The target was a putative metal-dependent hydrolase from Bacillota.

Target sequence: MKALQQEADIWYLGHSGFAVQTTEHFLIFDYYNDKPITVTRGLDAGVIEPAELRDKQVVVFSSHHHADHFNRLILDWAEKLPHVRYVLSSDIRAAQGAANTTVVTPGKRLELDDVTVQTLESTDEGVAFAVETDGLSIYHAGDLNWWHWAGEPEKENAQMAAKYKREIDKLRGRHFDIAFVPVDPRLEKQYLWGLSYFMQTVGAEMVFPMHFWEDYNVFARLRQDQDAARFREPIQAITRRGQHFHYPRSAD

Starting binder sequence: MRLRGFSRERLINLLKKMVRDGISPARFAHRMPGEALASGYEPGSAEELRRIFAEMARELLESDEFKALPPETQESTRRVLERRMR

Modelled complex:
């Protein structure tokens, strides 16, 4: 008898923003861009319409305060979504005293009813999230990445490498169902280093490169880059905001 | 409102803080697109973001506020930003 396979639906909301619908929950990560590119609105345009979520158990995560990861507009949703919960990094000033809000710091483990959250320290600002709910494990790195900048002093890049590896090593022995991991083409030849270390050390069944600033050509690079060969199959190619994906991946 | 001016004061204050904390000019350049978003820029494509970055960099490098910074800060920041404009 096979174990029951848990399922999820994933939408790309832009940059590092994602929505994940599991059996009992609707999770939103690092949503900032409430402006659709097309005349269409809603999830298919990469935009959250809070009225469409009234019957869902919504949990909203923000990894840190930067404008490309957090939009204070999300806090207004509590007026329309009485069950909404917020899990916001402590550097987000607007989170202090906000209704339905849990403020988190790095290295914390907590439970929100049926949602278990573990935080890691970012190499930039705030936290990364490891979330377990509804039989699924979901990772959102925020800006936790191996920010290697070519041409910078070797000592600074070595400190970045050590900090990144130390944080990811805390996840060793885990394997996620769904992972959202930065892959920023501005890092030039080293753009894969963060993703490669995560996939070699931790791994995920489906991984979504993010933080590529709408440079969708990064996915063509990933398909052709020999350094990605060992972990290419789990990579989900994104071509537009509002794109929908289903977990588990189709075998065919 | 896809394009607006960026806040030069916000960028200068960030740069001063990063220099004080020993943070490299490359890390400063990494955060510049986020400051554009905070100032009301809403880029629709990677090419538009690159263009906005180049405009922000030129305005910063030519500003009186930037020119008042230590010469070594000016030189290292200019080198990084010009690399990123290509």
């Amino acid at each position: 008898m096979k174990a029951l396979q848990q399922e999820a639906d994933i939408w790309y909301l832009g940059h590092s923003g994602f929505a994940v619908q599991t059996t009992e929950h609707f999770l939103i990560f690092d949503y900032y861009n409430d402006k659709p590119i097309t005349v269409t609105r809603g999830l298919d345009a990469g935009v959250i319409e809070p009225a469409e979520l009234r019957d869902k158990q919504v949990v909203v995560f923000s990894s840190h305060h930067h404008a490309d990861h957090f939009n204070r507009l999300i806090l207004d949703w509590a007026e329309k979504l009485p069950h909404v919960r917020y899990v916001l990094s402590s550097d987000i000033r607007a989170a202090q005293g906000a209704a339905n809000t849990t403020v988190v710091t790095p290295g914390k483990r907590l439970e929100l009813d049926d949602v278990t959250v573990q935080t890691l320290e970012s190499t930039d600002e705030g936290v990364a999230f490891a979330v377990e709910t509804d039989g699924l494990s979901i990772y959102h790195a925020g800006d936790l990445n191996w920010w290697h900048w070519a041409g910078e002093p070797e000592k600074e890049n070595a400190q970045m490498a050590a900090k990144y590896k130390r944080e990811i090593d805390k996840l060793r022995g885990r394997h996620f169902d769904i992972a959202f991991v930065p892959v920023d083409p501005r890092l030039e030849k080293q753009y894969l280093w963060g993703l490669s270390y995560f996939m070699q050390t931790v791994g995920a069944e489906m991984v979504f490169p993010m933080h590529f600033w709408e440079d969708y050509n990064v996915f063509a690079r990933l398909r052709q880059d020999q350094d990605a060969a060992r972990f290419r199959e789990p990579i989900q190619a994104i071509t537009r905001r509002g794109q929908h994906f289903h977990y588990p991946r189709s075998a065919d | 409102m896809r394009l607006r001016g960026f806040s030069r004061e916000r960028l200068i204050n960030l740069l001063k803080k990063m220099v004080r904390d020993g943070i490299s000019p490359a890390r400063f350049a990494h955060r510049m697109p986020g400051e554009a978003l905070a100032s009301g820029y809403e880029p629709g494509s990677a090419e538009e973001l690159r263009r906005i970055f180049a405009e922000m960099a030129r305005e910063l490098l030519e500003s009186d506020e930037f020119k008042a910074l230590p010469p070594e800060t000016q030189e290292s920041t200019r080198r990084v930003l010009e690399r990123r404009m290509r």

All structures and binding effects described here were predicted by computation, and none was measured in an experiment.

## Positions 37 and 83

Once the binder's L was swapped to F at position 37 and R to H at position 83, the predicted interaction was severely undermined. In the starting design, L37 on helix 2 lay against the target's Y32, A67, D68 and W213, while R83 on helix 5 formed a salt bridge with the target's E188. The variant could not be placed reliably on the target. A rigid ring may have crowded the leucine's site, or the mostly neutral histidine may have failed to hold the glutamate. The starting sequence remained the working design.

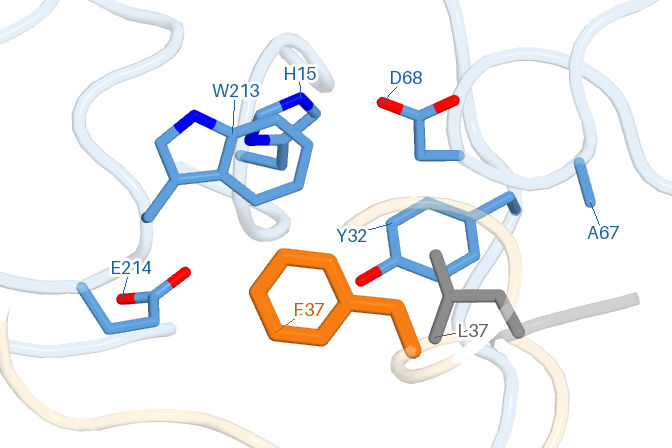
The L to F swap at position 37 near target Y32, A67, D68 and W213, with the old side chain in gray, the new one in orange and target residues in blue. Here and below, any dashes link polar atoms that lie close in one sampled model; the text goes by what most predictions agree on, which may be fewer bonds.

## Positions 30 and 31

The binder with H to M at position 30 and R to H at position 31 was a stronger predicted hit than the working design. On helix 2, H30 had rested against the target's W147 and W149 and hydrogen-bonded to its R186. In a shifted pose, M30 kept the tryptophan contacts, reached target D124 and made a backbone hydrogen bond with R186. H31 lay against target H66, as the arginine had, and added a hydrogen bond to D124. The binder's E42 also gained a salt bridge with target R241. Flexible, nonpolar methionine plausibly suited the aromatic surface, although neither swap could be credited alone. Both were carried forward.

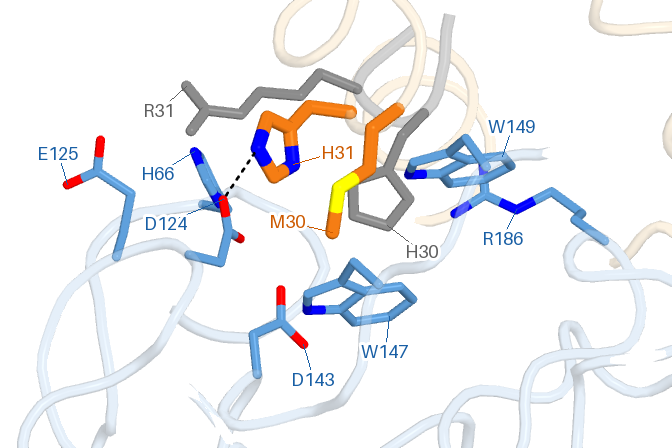
The swaps H to M at position 30 and R to H at position 31, with target H66, D124, W147, W149 and R186.

## Positions 10 and 42

When R to E at position 10 and E to Q at position 42 were introduced, the modelled complex was weaker. R10 on helix 1 had only grazed target A67, and its replacement found no lasting partner. In the binder's loop, Q42 stayed against target E214 and hydrogen-bonded to target Y32 instead of N33, but the salt bridge with R241 disappeared. The binder's L37 also lost its packing against target Y32, D68 and W213. These losses may have outweighed a new contact between binder E35 and target H66. Neither swap was kept.

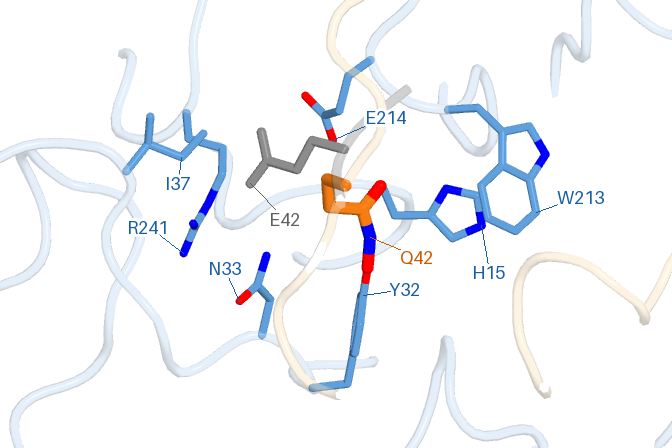
The E to Q swap at position 42, with target Y32, N33, E214 and R241.

## Position 84

Once R was swapped to F at position 84, the computed interaction was greatly weakened. On helix 5, R84 had both leaned on target W149 and paired with target E152. Phenylalanine preserved the tryptophan contact but could not form the salt bridge. Elsewhere, binder H31 gained packing against target D124, while binder L37 lost contact with target Y32 and D68. The result suggested that an aromatic ring was a poor substitute for a long, charged side chain here, and R84 was retained.

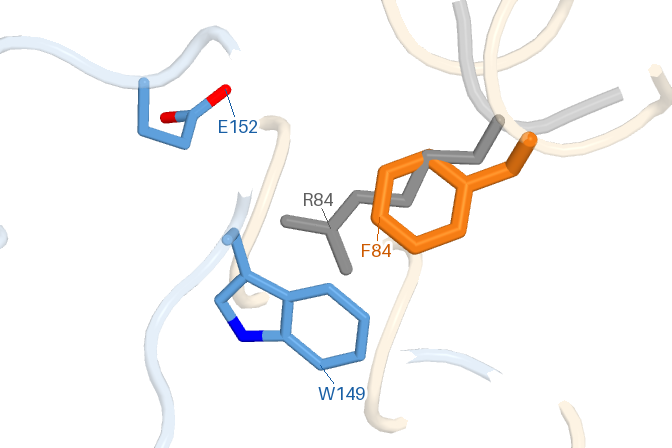
The R to F swap at position 84, with target W149 and E152.

## Position 46

The binder with A to R at position 46 was predicted to be a stronger hit than the working design. The alanine on helix 3 had scarcely reached target D215. Arginine made a backbone hydrogen bond with that residue and lay against target P185. These contacts apparently outweighed any repulsion from the target's nearby R221, and the swap entered the working design.

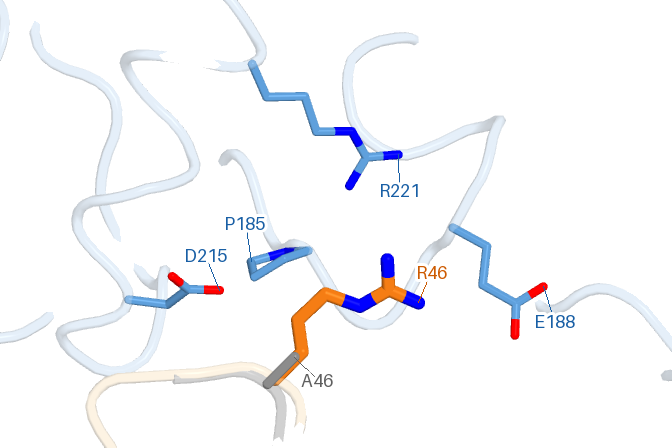
The A to R swap at position 46, with target P185, E188, D215 and R221.

## Positions 30 and 45

When M to V at position 30 and S to H at position 45 were introduced, the predicted complex was far weaker. M30 had engaged the target's D124, W147, W149 and R186, whereas the binder's loop residue S45 only brushed target D215. No dependable binding arrangement emerged for the variant. Short, branched valine may have lacked methionine's reach and suited the helix less well, but an effect of the histidine could not be excluded. Both swaps were discarded.

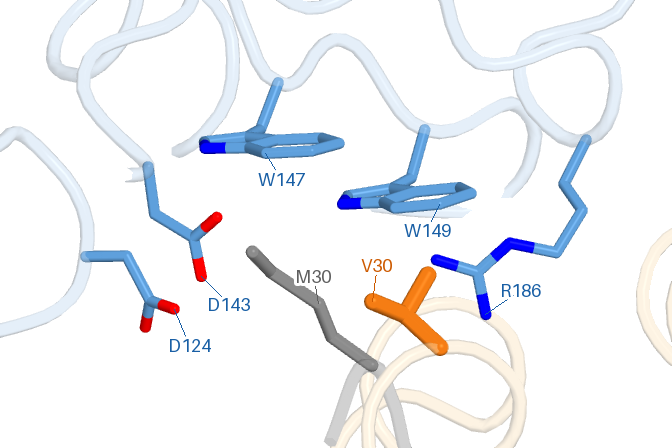
The M to V swap at position 30, with target D124, W147, W149 and R186.

## Position 27

Once R was swapped to M at position 27, the predicted interaction stayed about as strong as in the working design. R27 on helix 2 had formed salt bridges with target D124 and E125 and a hydrogen bond to the D124 backbone. Methionine replaced these with packing against D124. The binder's K17 gained a hydrogen bond to target H65, while its E42 and P43 lost packing against target E214 and W213, respectively. Gains and losses seemed to cancel, and the working design was unchanged.

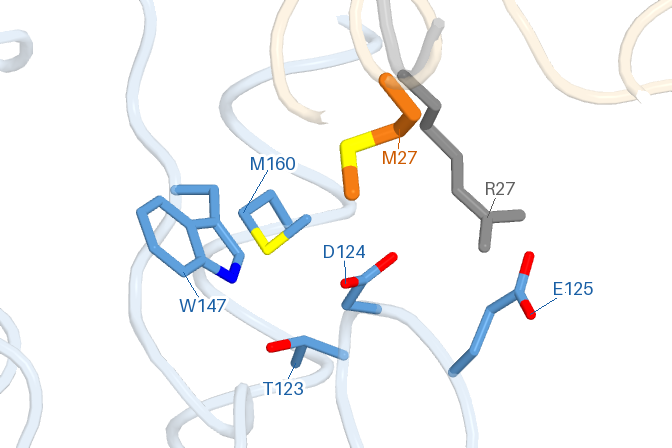
The R to M swap at position 27, with target T123, D124, E125 and W147.

## Position 35

The binder with E to N at position 35 was a far weaker predicted hit than the working design. E35 on helix 2 had made only marginal contact with target A67, yet the variant had no credible placement on the target. The contacts did not explain so large an effect, though asparagine's low helix propensity may have contributed. The swap was dropped.

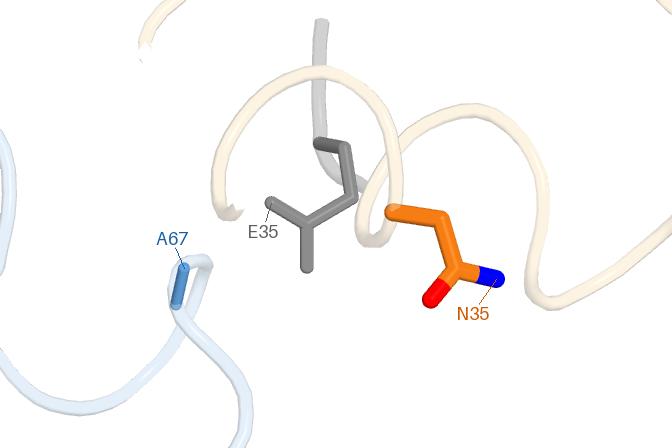
The E to N swap at position 35, with target A67.

## Positions 27 and 76

When R to M at position 27 and S to A at position 76 were introduced, the modelled complex was essentially no different in strength. M27 again traded the arginine's polar bonds for packing against target D124, and neither residue at position 76, on helix 5, steadily touched the target. Binder P43 lost contact with target W213. Binder K17 hydrogen-bonded to target H65 and took over the salt bridge with E125, perhaps compensating for the missing arginine. The variant was not adopted.

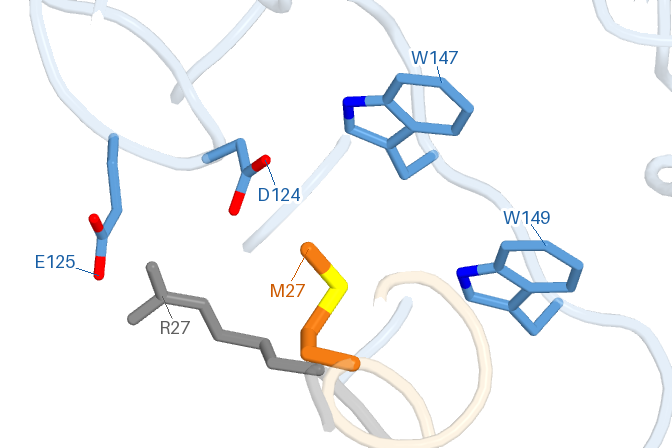
The R to M swap at position 27, with target D124, E125, W147 and W149.

## Alanine at position 27

Once R was swapped to A at position 27, the computed interaction was sharply undermined. Alanine gave up the bonds to target D124 and E125 without making a stable contact of its own, and binder R46 lost its backbone hydrogen bond with target D215. Because methionine had been tolerated, the likely problem was loss of reach more than loss of charge. The swap was rejected.

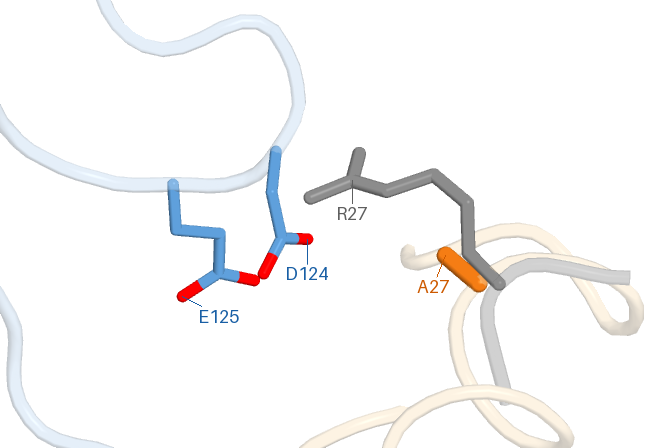
The R to A swap at position 27, with target D124 and E125.

## Positions 33 and 49

The binder with P to E at position 33 and L to F at position 49 was modelled as a stronger hit than the working design. On helix 2, E33 kept proline's contact with target W213 and added a salt bridge with target R186. On helix 3, L49 had touched both of these residues, whereas F49 lay against W213 alone.

The pose shifted, bringing binder A38 against target Y32 and binder P43 to target N33 and K35. The binder's M30 and H31 lost their hydrogen bonds to target R186 and D124, and its L37 left target D68. The new charge pair, the removal of a helical proline and the aromatic packing could each have helped, but their effects were not separated. Both swaps were carried forward.

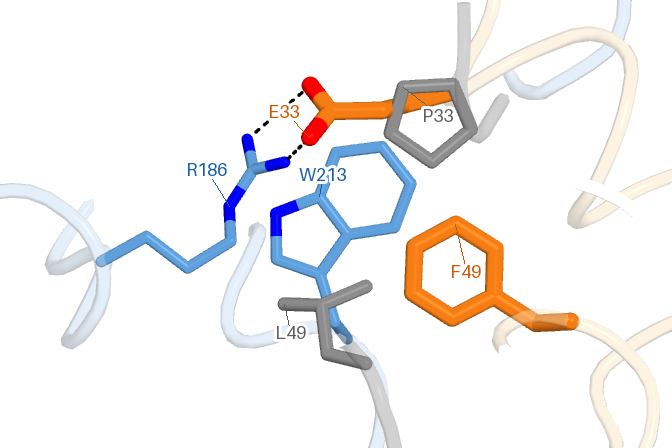
The swaps P to E at position 33 and L to F at position 49, with target R186 and W213.

## Position 34

When G to Y at position 34 was introduced, the predicted complex was much weaker. G34 on helix 2 had lightly touched target A67, D68 and W213, and the variant could not be positioned with confidence. Glycine probably allowed the helix to approach the target closely, leaving no room for a tyrosine ring. G34 was retained.

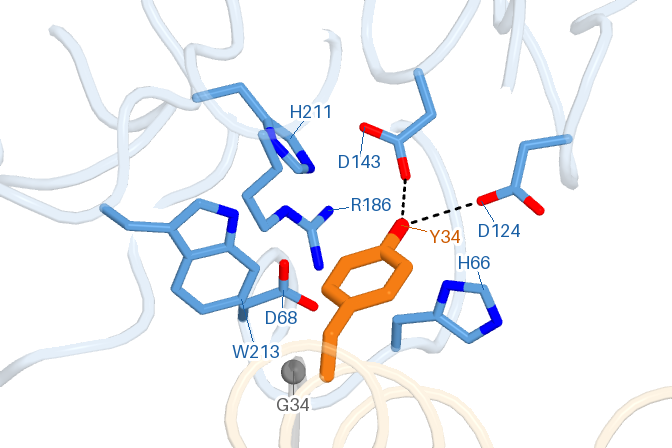
The G to Y swap at position 34, with target H66, D68, H211 and W213.

## Methionine at position 27

Once R was swapped to M at position 27 in the working design that now held E33 and F49, the predicted interaction was strengthened. The arginine's bonds to target D124 and E125 were lost as before, but methionine now reached target W147 and W149 as well as D124. Binder K17 paired with E125, binder M30 met target H211, and binder H31 regained its hydrogen bond to D124, although binder R83 lost packing against target A150. The earlier shift in pose had probably brought the tryptophans within reach, making a previously neutral swap useful. It was carried forward.

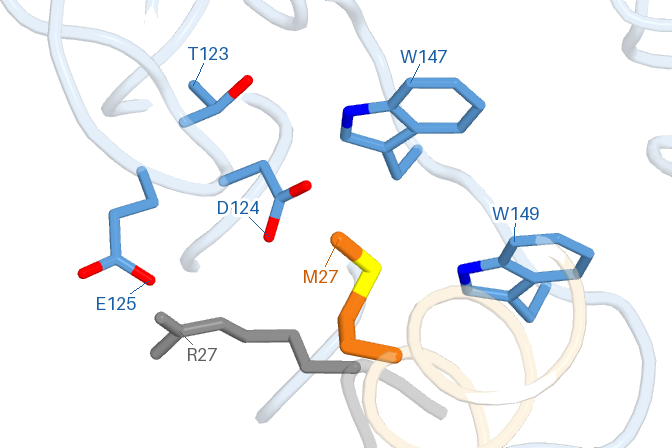
The R to M swap at position 27, with target T123, D124, E125, W147 and W149.

## Positions 27 and 84

The binder with M to Y at position 27 and R to W at position 84 was a much weaker predicted hit than the working design. M27 had nestled against target D124, W147 and W149. R84 had also rested on W149, by now near the like-charged target R186 and without its salt bridge to E152. The variant yielded no trustworthy pose. Bulky rings may have fitted poorly around the tryptophans, in keeping with the phenylalanine result at position 84, but neither swap could be blamed alone. Both were discarded.

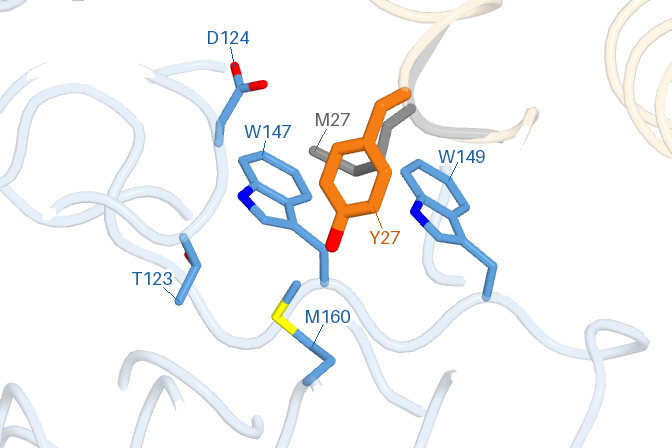
The M to Y swap at position 27, with target D124, W147, W149 and M160.

## Positions 24 and 34

When S to N at position 24 and G to Y at position 34 were introduced, the computed complex was far weaker. The binder's loop residue S24 had only skimmed target E156, and G34 still sat close to target A67, D68 and W213. No reliable placement was found. Tyrosine alone had already produced a similar result and was the likelier cause, leaving the effect of asparagine unknown. Neither swap was kept.

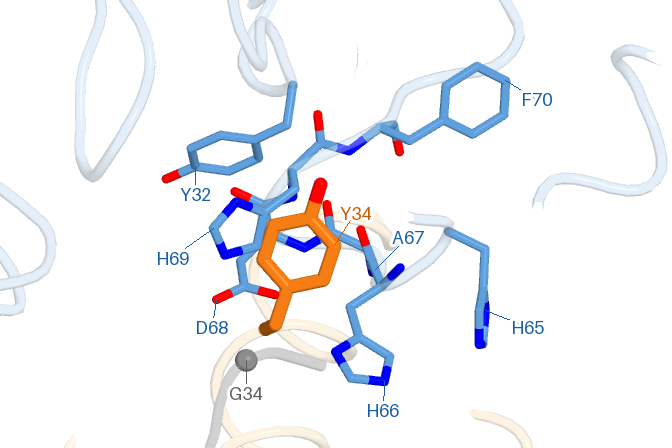
The G to Y swap at position 34, with the variant laid onto the working design's pose near target Y32, H66, A67 and D68.

## What the predictions favored

The best design carried R to M at position 27, H to M at 30, R to H at 31, P to E at 33, A to R at 46 and L to F at 49. It was predicted to bind far better than the starting design, with a confidently modelled interface.

Final binder sequence: MRLRGFSRERLINLLKKMVRDGISPAMFAMHMEGEALASGYEPGSREEFRRIFAEMARELLESDEFKALPPETQESTRRVLERRMR

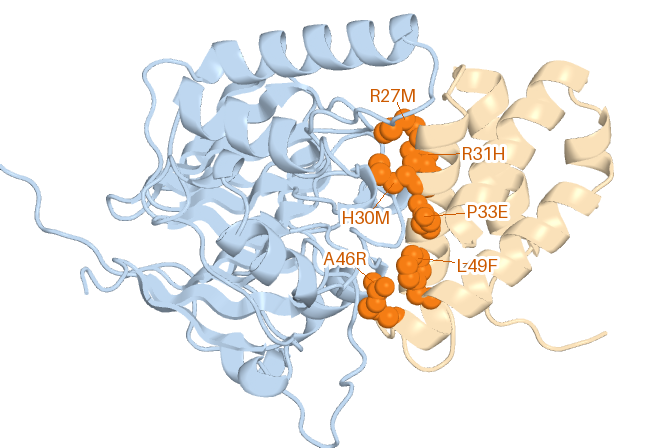
The whole final complex, with the target in pale blue, the binder in pale orange and side chains that differ from the start as orange spheres.

The predictions favored an interface carried mainly by helix 2. Flexible, nonpolar methionines at positions 27 and 30 covered the target's W147 and W149, although M27 surpassed arginine only after E33 and F49 were present. The binder's M30, E33, L37 and F49 gathered around target W213, while its small A26 and A38 fitted against target W149 and Y32, respectively.

Around this core, the favored side chains were polar or charged: binder H31 met target D124, binder E33 paired with target R186, and binder K17 and R83 paired with target E125 and E188. Long arginines at positions 46 and 84 reached the target's W213 to D215 loop and W149, respectively.

The predictions argued against bulk at position 34, shortening position 27 to alanine, asparagine at position 35 and aromatic rings at position 84. F37, H83, V30, H45, E10, Q42 and Y27 in the binder appeared only in unfavorable pairs, so the case for avoiding each of them was less certain.